The surface this binder covers, on the beta subunit of a C-deglycosylation enzyme from Eubacteriales, is a patch of beta strands bearing valine, isoleucine, methionine and tyrosine side chains. Around it, loops and helices supply a largely acidic rim. Our 74-residue minibinder meets it with its first and third helices and its C-terminal loop.

The target sequence is: MDFQAYNKIFVCKENIQNVKVEGTVIGYEFKIKYPSYRGTFLSCIEELRFKMDGEEIAKDDIYFCLNNKQFLLDELPECFKEYWFVREKATVRVMKAGGIESGEHELNAFMKHRIPYTGYFGQYLVLDSDVTDRLTAE

The binder starts as: GFKSEEEREKFIDFALVLYSAALKRIQRQNGDEGSEEEKEEYRRRQLEILKPKLIGMTKRQIVIFIRDNLDFYQ

Modelled complex:
Amino acid sequence: MDFQAYNKIFVCKENIQNVKVEGTVIGYEFKIKYPSYRGTFLSCIEELRFKMDGEEIAKDDIYFCLNNKQFLLDELPECFKEYWFVREKATVRVMKAGGIESGEHELNAFMKHRIPYTGYFGQYLVLDSDVTDRLTAE
Amino acid sequence: GFKSEEEREKFIDFALVLYSAALKRIQRQNGDEGSEEEKEEYRRRQLEILKPKLIGMTKRQIVIFIRDNLDFYQ
Repeated sequence: MDFQAYNKIFVCKENIQNVKVEGTVIGYEFKIKYPSYRGTFLSCIEELRFKMDGEEIAKDDIYFCLNNKQFLLDELPECFKEYWFVREKATVRVMKAGGIESGEHELNAFMKHRIPYTGYFGQYLVLDSDVTDRLTAE
Repeated sequence: GFKSEEEREKFIDFALVLYSAALKRIQRQNGDEGSEEEKEEYRRRQLEILKPKLIGMTKRQIVIFIRDNLDFYQ
């Protein structure tokens, strides 16, 4: 089974959007999908990191949004009851004064995750999904 | 913790912007009980009450406050 084939669904194709609150741009957002053949509980995500245009985005600036709930990245290991369905889009919000400039940007998305059901081996797997894509901000 | 006073001010500013927007939404949802000037003054007073509380918070507490006030952008 080629688990790396699912890396192509990790970063969604939608444009990066600035987050505007009552006339103030406080950051930007983009969308991701869980890069696997089936969904997962959020607690199976061991690490989630992003770079924008080659620069690491500080974890304290990132809010992971799923099912109308907001999570800090370091809260994910404790989210035993939150399920992320395959093909379901999560929104990654980045707090950054002034947001992101319009035009093309390079996003690197990295996830280390457990696959808790392997059936065949009777064990879980730990996979790294590491993707670089170009997205347009508008 | 915060690495600098500039970083602290950044996070406090995000929290105040989000809280001000939340107050505006509540005022719209509850109908209007005053002029726009009175509603704006109310919000200004609430932000003045909140700001010293944010200054007394840890970085973690402010980050959680911001998370909790992002709901209206779902």

All the structures and effects we discuss are computed predictions rather than measurements, and real binding may differ. Each variant is made from the best design so far, which we call the parent sequence, and compared with it. Replaced residues always belong to the binder, and the partners they touch belong to the target.

## Variant 1: F11T

We begin in the first helix, where Phe11 only grazes target Asp60 and Asp61. F11T is predicted to weaken binding. Threonine makes no lasting contact, and binder Lys10 loses its salt bridge to Asp61, so in this setting the ring may help position its neighbor.

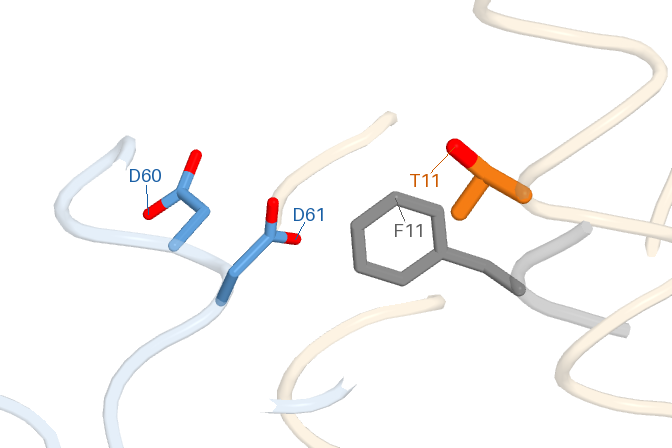
F11T beside target Asp60 and Asp61, with the old side chain gray, the new one orange and target residues blue. Only one of the repeated predictions is pictured each time, with dashes for its possible hydrogen bonds; the text counts only contacts that most of the models share.

## Variant 2: F14K/P52E/D71G

Phe14, in the first helix, rests on target Ile26, Met95, Lys96 and Ala97. Pro52, in the second, has no steady partner, and Asp71, in the terminal loop, brushes Asn68 and Gln70. Computed binding goes down sharply. Lys14 pairs with Asp61 but keeps only Met95 of the old packing, while Glu52 and Gly71 hold nothing. Putting a charge on a nonpolar patch is a plausible cause, though it is not tested alone.

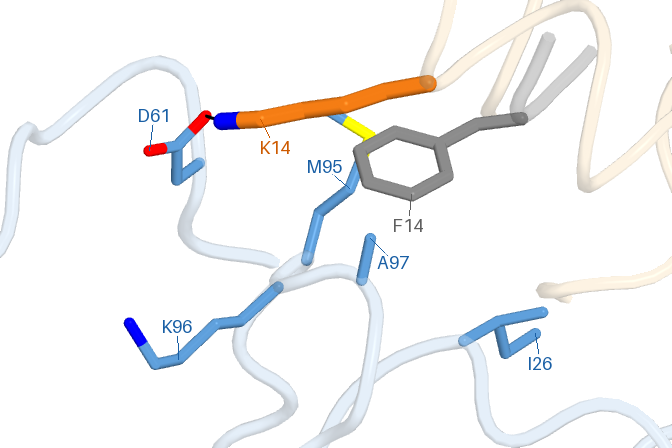
F14K among target Ile26, Asp61, Met95, Lys96 and Ala97.

## Variant 3: L18F

Leu18, in the first helix, lies against target Val21 and Ile26. With L18F, the design is a poorer predicted binder. The ring keeps Ile26 but trades Val21 for Met95, and may fit these strands less comfortably than leucine.

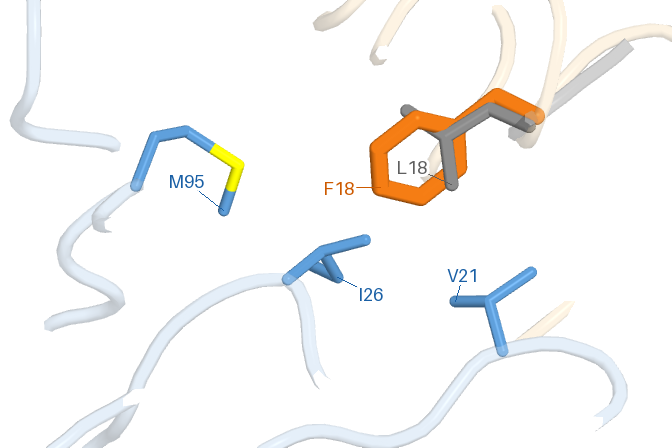
L18F with target Val21, Ile26 and Met95.

## Variant 4: V63A

In the third helix, Val63 touches target Asp60, Tyr63 and Leu72, with a backbone hydrogen bond to that tyrosine. V63A is predicted to strengthen binding, and becomes the parent sequence. Alanine gives up packing against the tyrosine but keeps the rest. Binder Lys59 moves its salt bridge from Asp60 to Asp61, and binder Lys10 leaves Asp61 for Ala97. Removing a branch so close to the backbone may let the helix settle better.

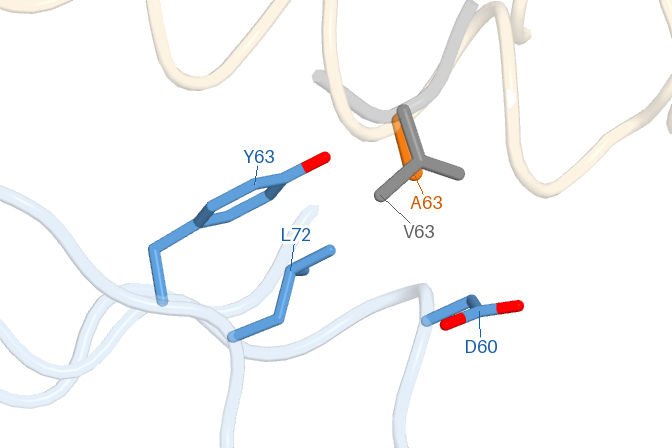
V63A with target Asp60, Tyr63 and Leu72.

## Variant 5: L18F

In the new parent sequence, Leu18 still sits on target Val21 and Ile26. Here L18F is predicted to be strongly deleterious. Phenylalanine retains those partners and adds Met95, but binder Val17 loses Thr24 and the terminal loop sheds contacts. The extra bulk seems to be accommodated at the expense of other residues.

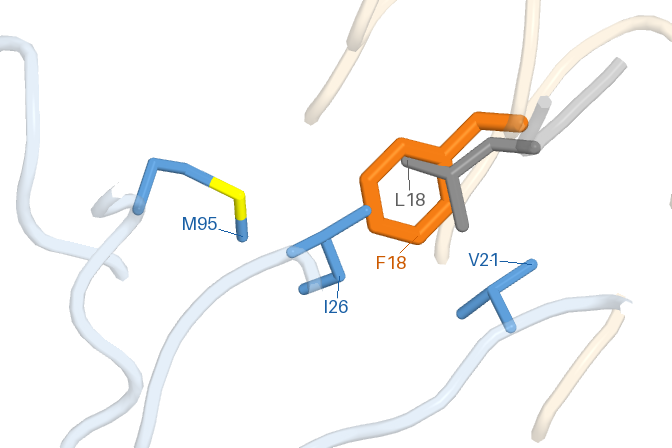
L18F against target Val21, Ile26 and Met95.

## Variant 6: R60Y

Arg60, in the third helix, forms salt bridges with target Asp60 and Asp74 and leans on Leu72, close to the like charge of target Lys59. The R60Y variant is expected to be a much weaker binder. Tyrosine preserves only the Leu72 contact, which suggests that positive charge matters on this acidic rim.

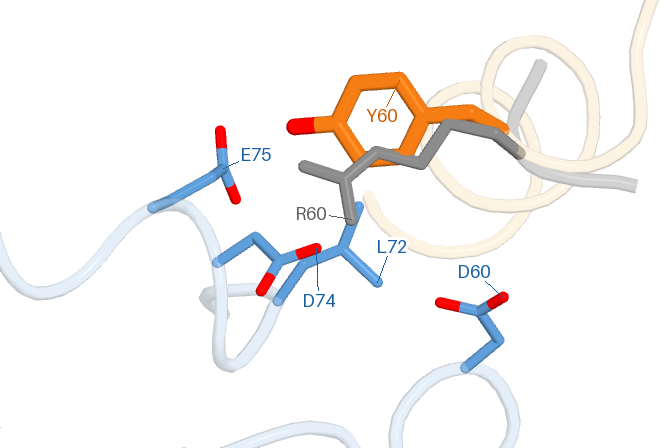
R60Y near target Asp60, Leu72, Asp74 and Glu75.

## Variant 7: V17L/R60Y/R67W

Val17, in the first helix, contacts target Val21 and Thr24, while Arg60 holds the aspartates. Arg67, further along the third helix, lies across target Tyr63 and Gln70 and pairs with Glu75. Computed binding falls steeply. The binder cannot be placed reliably, so we have no new contacts to read. Losing both arginines probably hurts, but we cannot divide the blame.

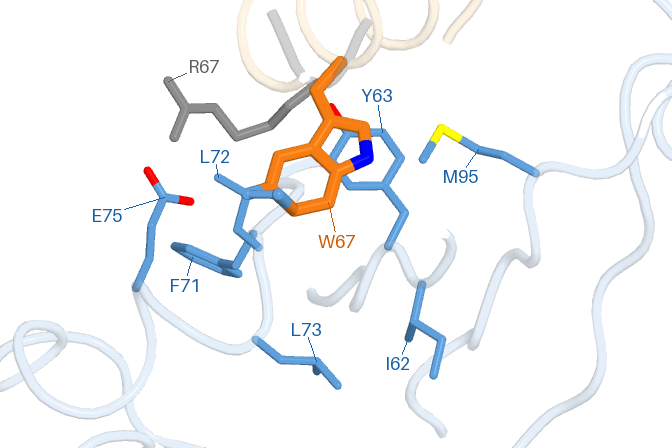
R67W with target residues including Tyr63, Phe71, Leu72 and Glu75.

## Variant 8: R60V

R60V puts a short, nonpolar side chain where arginine reaches target Asp60, Asp74 and Leu72. It is predicted to weaken binding greatly. Valine finds no stable partner, and binder Lys59 swings from Asp61 back to Asp60. As with tyrosine, the missing salt bridges are the likely cost.

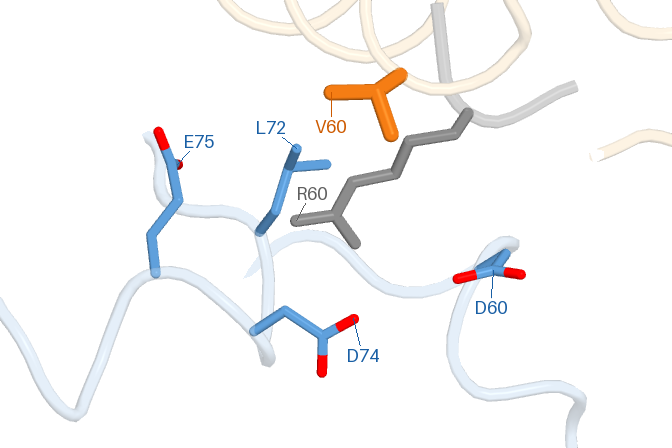
R60V near target Asp60, Leu72, Asp74 and Glu75.

## Variant 9: Y73L

Tyr73, in the terminal loop, covers target Val19, Lys20 and Val21 and hydrogen bonds to the backbone of Lys20. With Y73L, computed binding goes down. Leucine only skims Val21, and binder Val17 loses that valine as well. The loop appears to surrender an anchor without finding another.

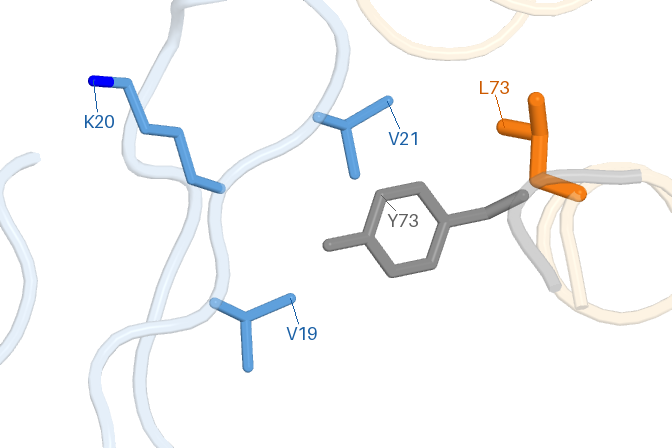
Y73L beside target Val19, Lys20 and Val21.

## Variant 10: I66S

Ile66, in the third helix, presses against target Tyr63. I66S gives a far poorer predicted binder. Serine hardly reaches the tyrosine, and binder Leu18, Arg60 and Ala63 all lose some packing. A substantial nonpolar side chain here probably helps seat both helices.

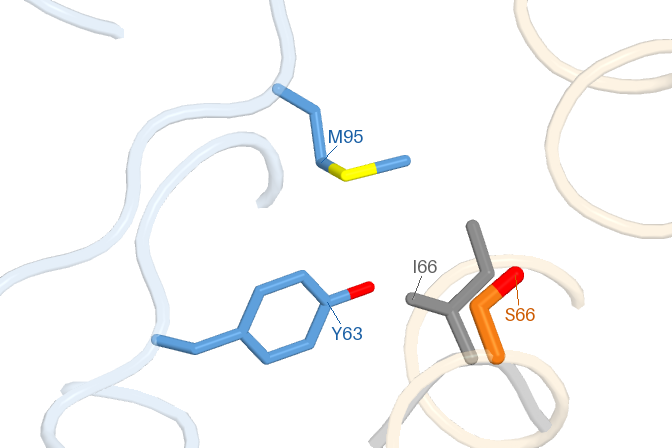
I66S with target Tyr63 and Met95.

## Variant 11: D71G

Back in the loop, Asp71 now hydrogen bonds to target Gln70. D71G is predicted to be neutral, and the parent sequence stays. Glycine bonds to the same glutamine through the backbone, which may make the side chain dispensable, even though binder Tyr73 lets go of Lys20.

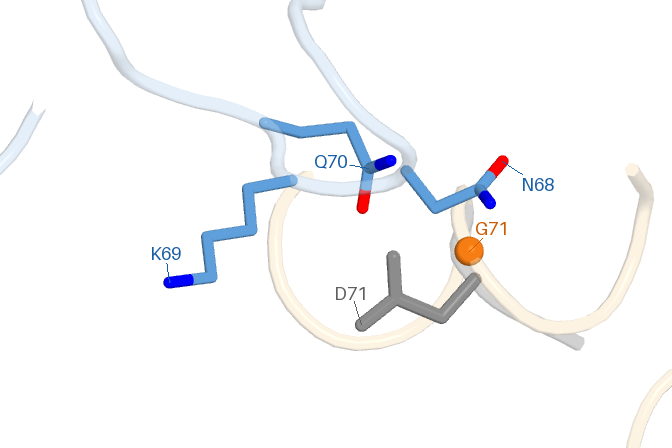
D71G beside target Asn68, Lys69 and Gln70.

## Variant 12: V17L/R60D/Y73F

These replacements alter Val17 on target Val21 and Thr24, Arg60 at the acidic rim, and Tyr73 on Val19 through Val21. Together they are predicted to be strongly deleterious. Leu17 shifts to Thr24 and Ile26, and Phe73 touches Val19, Val21 and Arg93 without the old hydrogen bond. The binder's new Asp60 engages nothing. Reversing a charge beside target aspartates is a likely contributor, though the other changes may matter too.

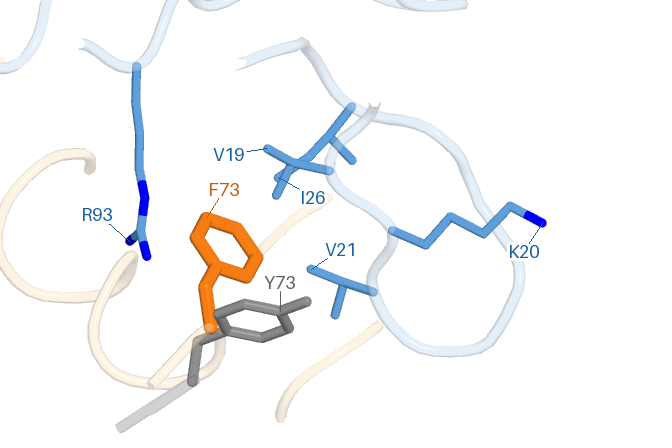
Y73F with target Val19, Lys20, Val21, Ile26 and Arg93.

## Variant 13: F14Y

F14Y adds a hydroxyl to the ring lying on target Ile26, Met95, Lys96 and Ala97. The result is expected to be a weaker binder. Tyrosine exchanges Lys96 for Thr24, while binder Val17 loses Thr24. Perhaps the longer, more polar ring intrudes on its neighbor's packing.

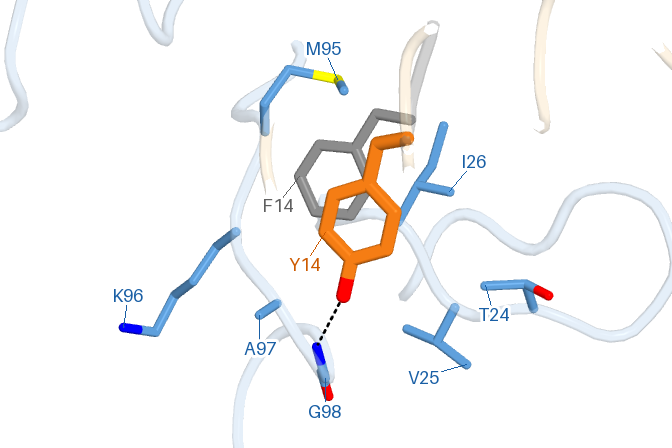
F14Y among target residues including Thr24, Ile26, Met95 and Ala97.

## Variant 14: L70T

Leu70, in the terminal loop, rests against target Tyr63 and Gln70. L70T leaves computed binding about the same and is not kept. Threonine hydrogen bonds to Gln70 through both side chain and backbone, so polar contacts may compensate for the lost packing.

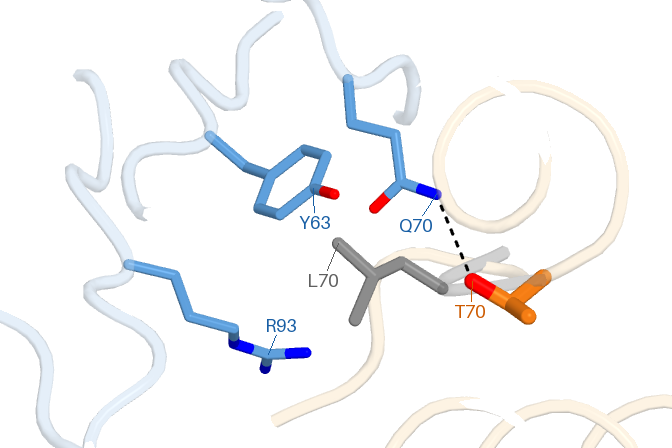
L70T with target Tyr63, Gln70 and Arg93.

## Variant 15: F11T/F14S/Y73P

Three aromatic residues change at once. Phe11 now touches target Asp61 and Met95, Phe14 covers the patch around Ile26 and Met95, and Tyr73 holds Val19 through Val21. Computed binding goes up, and this becomes the parent sequence.

Thr11 has no steady contact, Ser14 keeps only Ile26, and Pro73 lies against target Arg93. Binder Asp71 gains a backbone hydrogen bond to Arg93, Ile66 reaches Met95, and Arg67 adds packing against Glu75. Proline may settle the loop at a new anchor while the smaller side chains let the helices adjust. We cannot credit any single replacement, and F11T alone is predicted to be deleterious in the starting design, so context appears to matter.

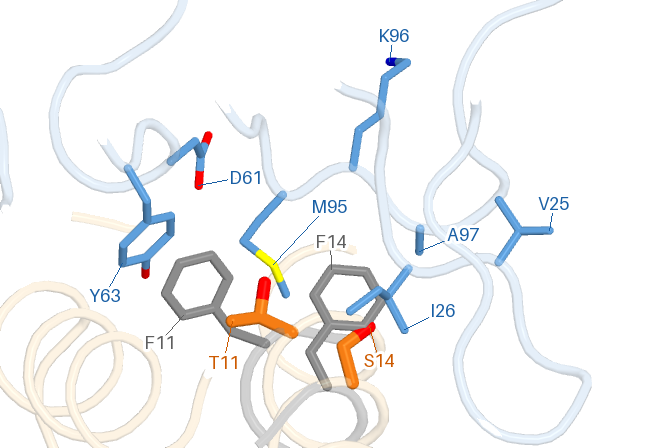
F14S and F11T with target residues including Ile26, Asp61 and Met95.

## Variant 16: L18F/S20D/E40A

Leu18 remains on target Val21 and Ile26, nearby Ser20 just brushes Glu22, and Glu40, in the second helix, has no regular partner. This combination is a much poorer predicted binder. The binder shifts on the target, with Phe18 on Ile26 and Met95 and neither Asp20 nor Ala40 engaged. The bulky ring could be responsible, as could repulsion between Asp20 and target Glu22.

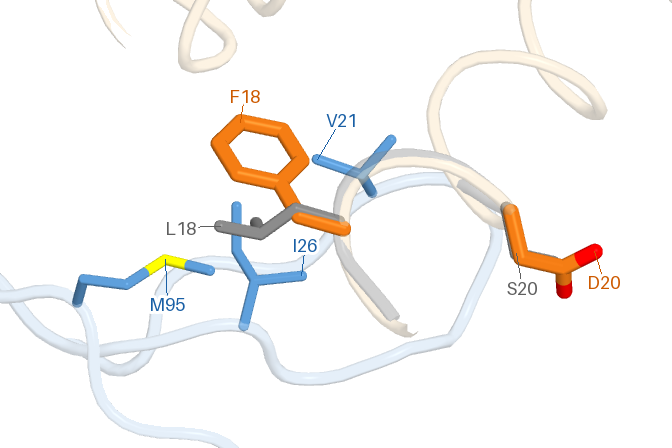
L18F and S20D with target Val21, Ile26 and Met95, the old binder overlaid on the new pose.

## Variant 17: L18F

Now L18F comes alone, replacing the leucine on target Val21 and Ile26 in a helix that has lost Phe11 and Phe14. It is predicted to weaken binding severely. The ring touches Val21, Ile26 and Met95, but the terminal loop loses contacts with Asn68, Gln70 and Arg93. Smaller neighbors apparently do not make room for it.

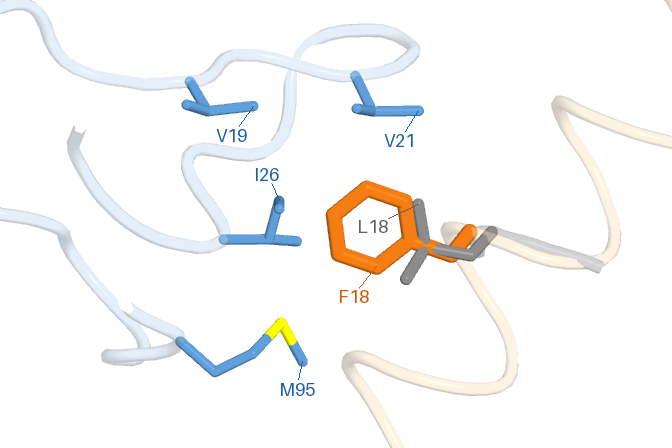
L18F among target Val19, Val21, Ile26 and Met95.

## Variant 18: V17L/R60Y/R67M

Val17 sits on target Val21 and Thr24, Arg60 pairs with Asp60 and Asp74, and Arg67 spans Tyr63, Gln70 and Glu75. This variant is expected to be a far weaker binder. No dependable arrangement of the complex emerges, so contacts cannot explain the result. Methionine offers much of arginine's length but no charge, and the lost salt bridges are again a reasonable suspicion.

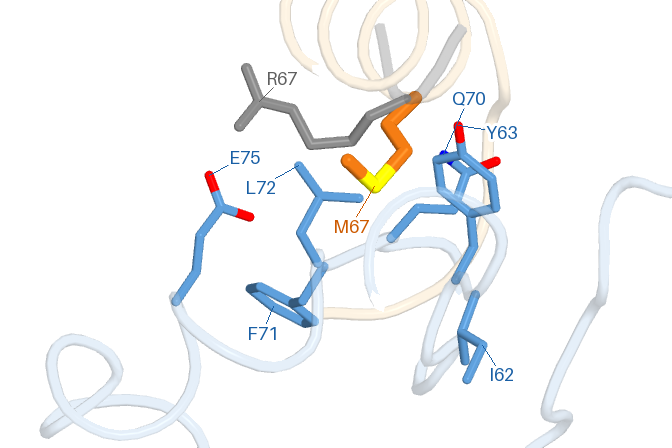
R67M near target Tyr63, Gln70 and Glu75, with the variant overlaid on the earlier design's pose.

## Variant 19: K10W/A63M/F72L

Lys10, in the first helix, touches target Ala97, Ala63 meets Asp60, Tyr63 and Leu72, and Phe72, in the loop, lies on Cys65 and Asn68. The set is predicted to be neutral and is not carried forward. Trp10 spreads over Ile26 and Met95 through Ala97. Met63 contacts Asp61, Tyr63 and Met95 and keeps the backbone hydrogen bond, and Leu72 touches Asn68 through Gln70. These gains may be offset elsewhere, since binder Arg60 loses its salt bridge to target Asp60.

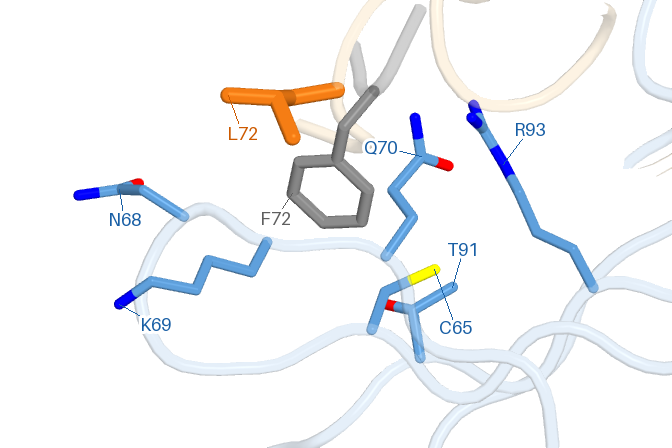
F72L with target residues including Cys65, Asn68, Lys69 and Gln70.

## What this target wants

The best design is variant 15, which carries F11T/F14S/V63A/Y73P and is a far better predicted binder than the start, with a confidently modelled interface.

Its sequence is: GFKSEEEREKTIDSALVLYSAALKRIQRQNGDEGSEEEKEEYRRRQLEILKPKLIGMTKRQIAIFIRDNLDFPQ

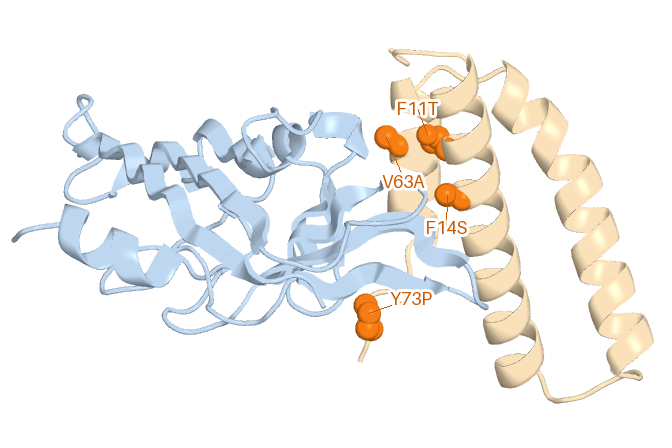
The whole final complex, with the target pale blue, the binder pale orange and side chains that differ from the start as orange spheres.

The predictions favor medium-sized aliphatic side chains over the target's strands: binder Leu18 on Val21 and Ile26, and Ile66 on Tyr63 and Met95. At the acidic rim they favor a long, positive side chain, with binder Arg60 reaching Asp60 and Asp74. Binder Val17 on the strands and Arg67 at Glu75 fit the same pattern, although neither is replaced alone.

Alanine is preferred to valine at binder position 63. Thr11, Ser14 and Pro73 are favored as a group, with the terminal loop resting on target Arg93, while positions 70 and 71 tolerate replacements that hydrogen bond to target Gln70.

The changes to avoid, by these predictions, are phenylalanine at 18, a small polar residue at 66, loss of the positive charge at 60, and the lone replacements F14Y and Y73L. This surface seems to want nonpolar packing that fits without crowding, flanked by positive charges that reach its rim.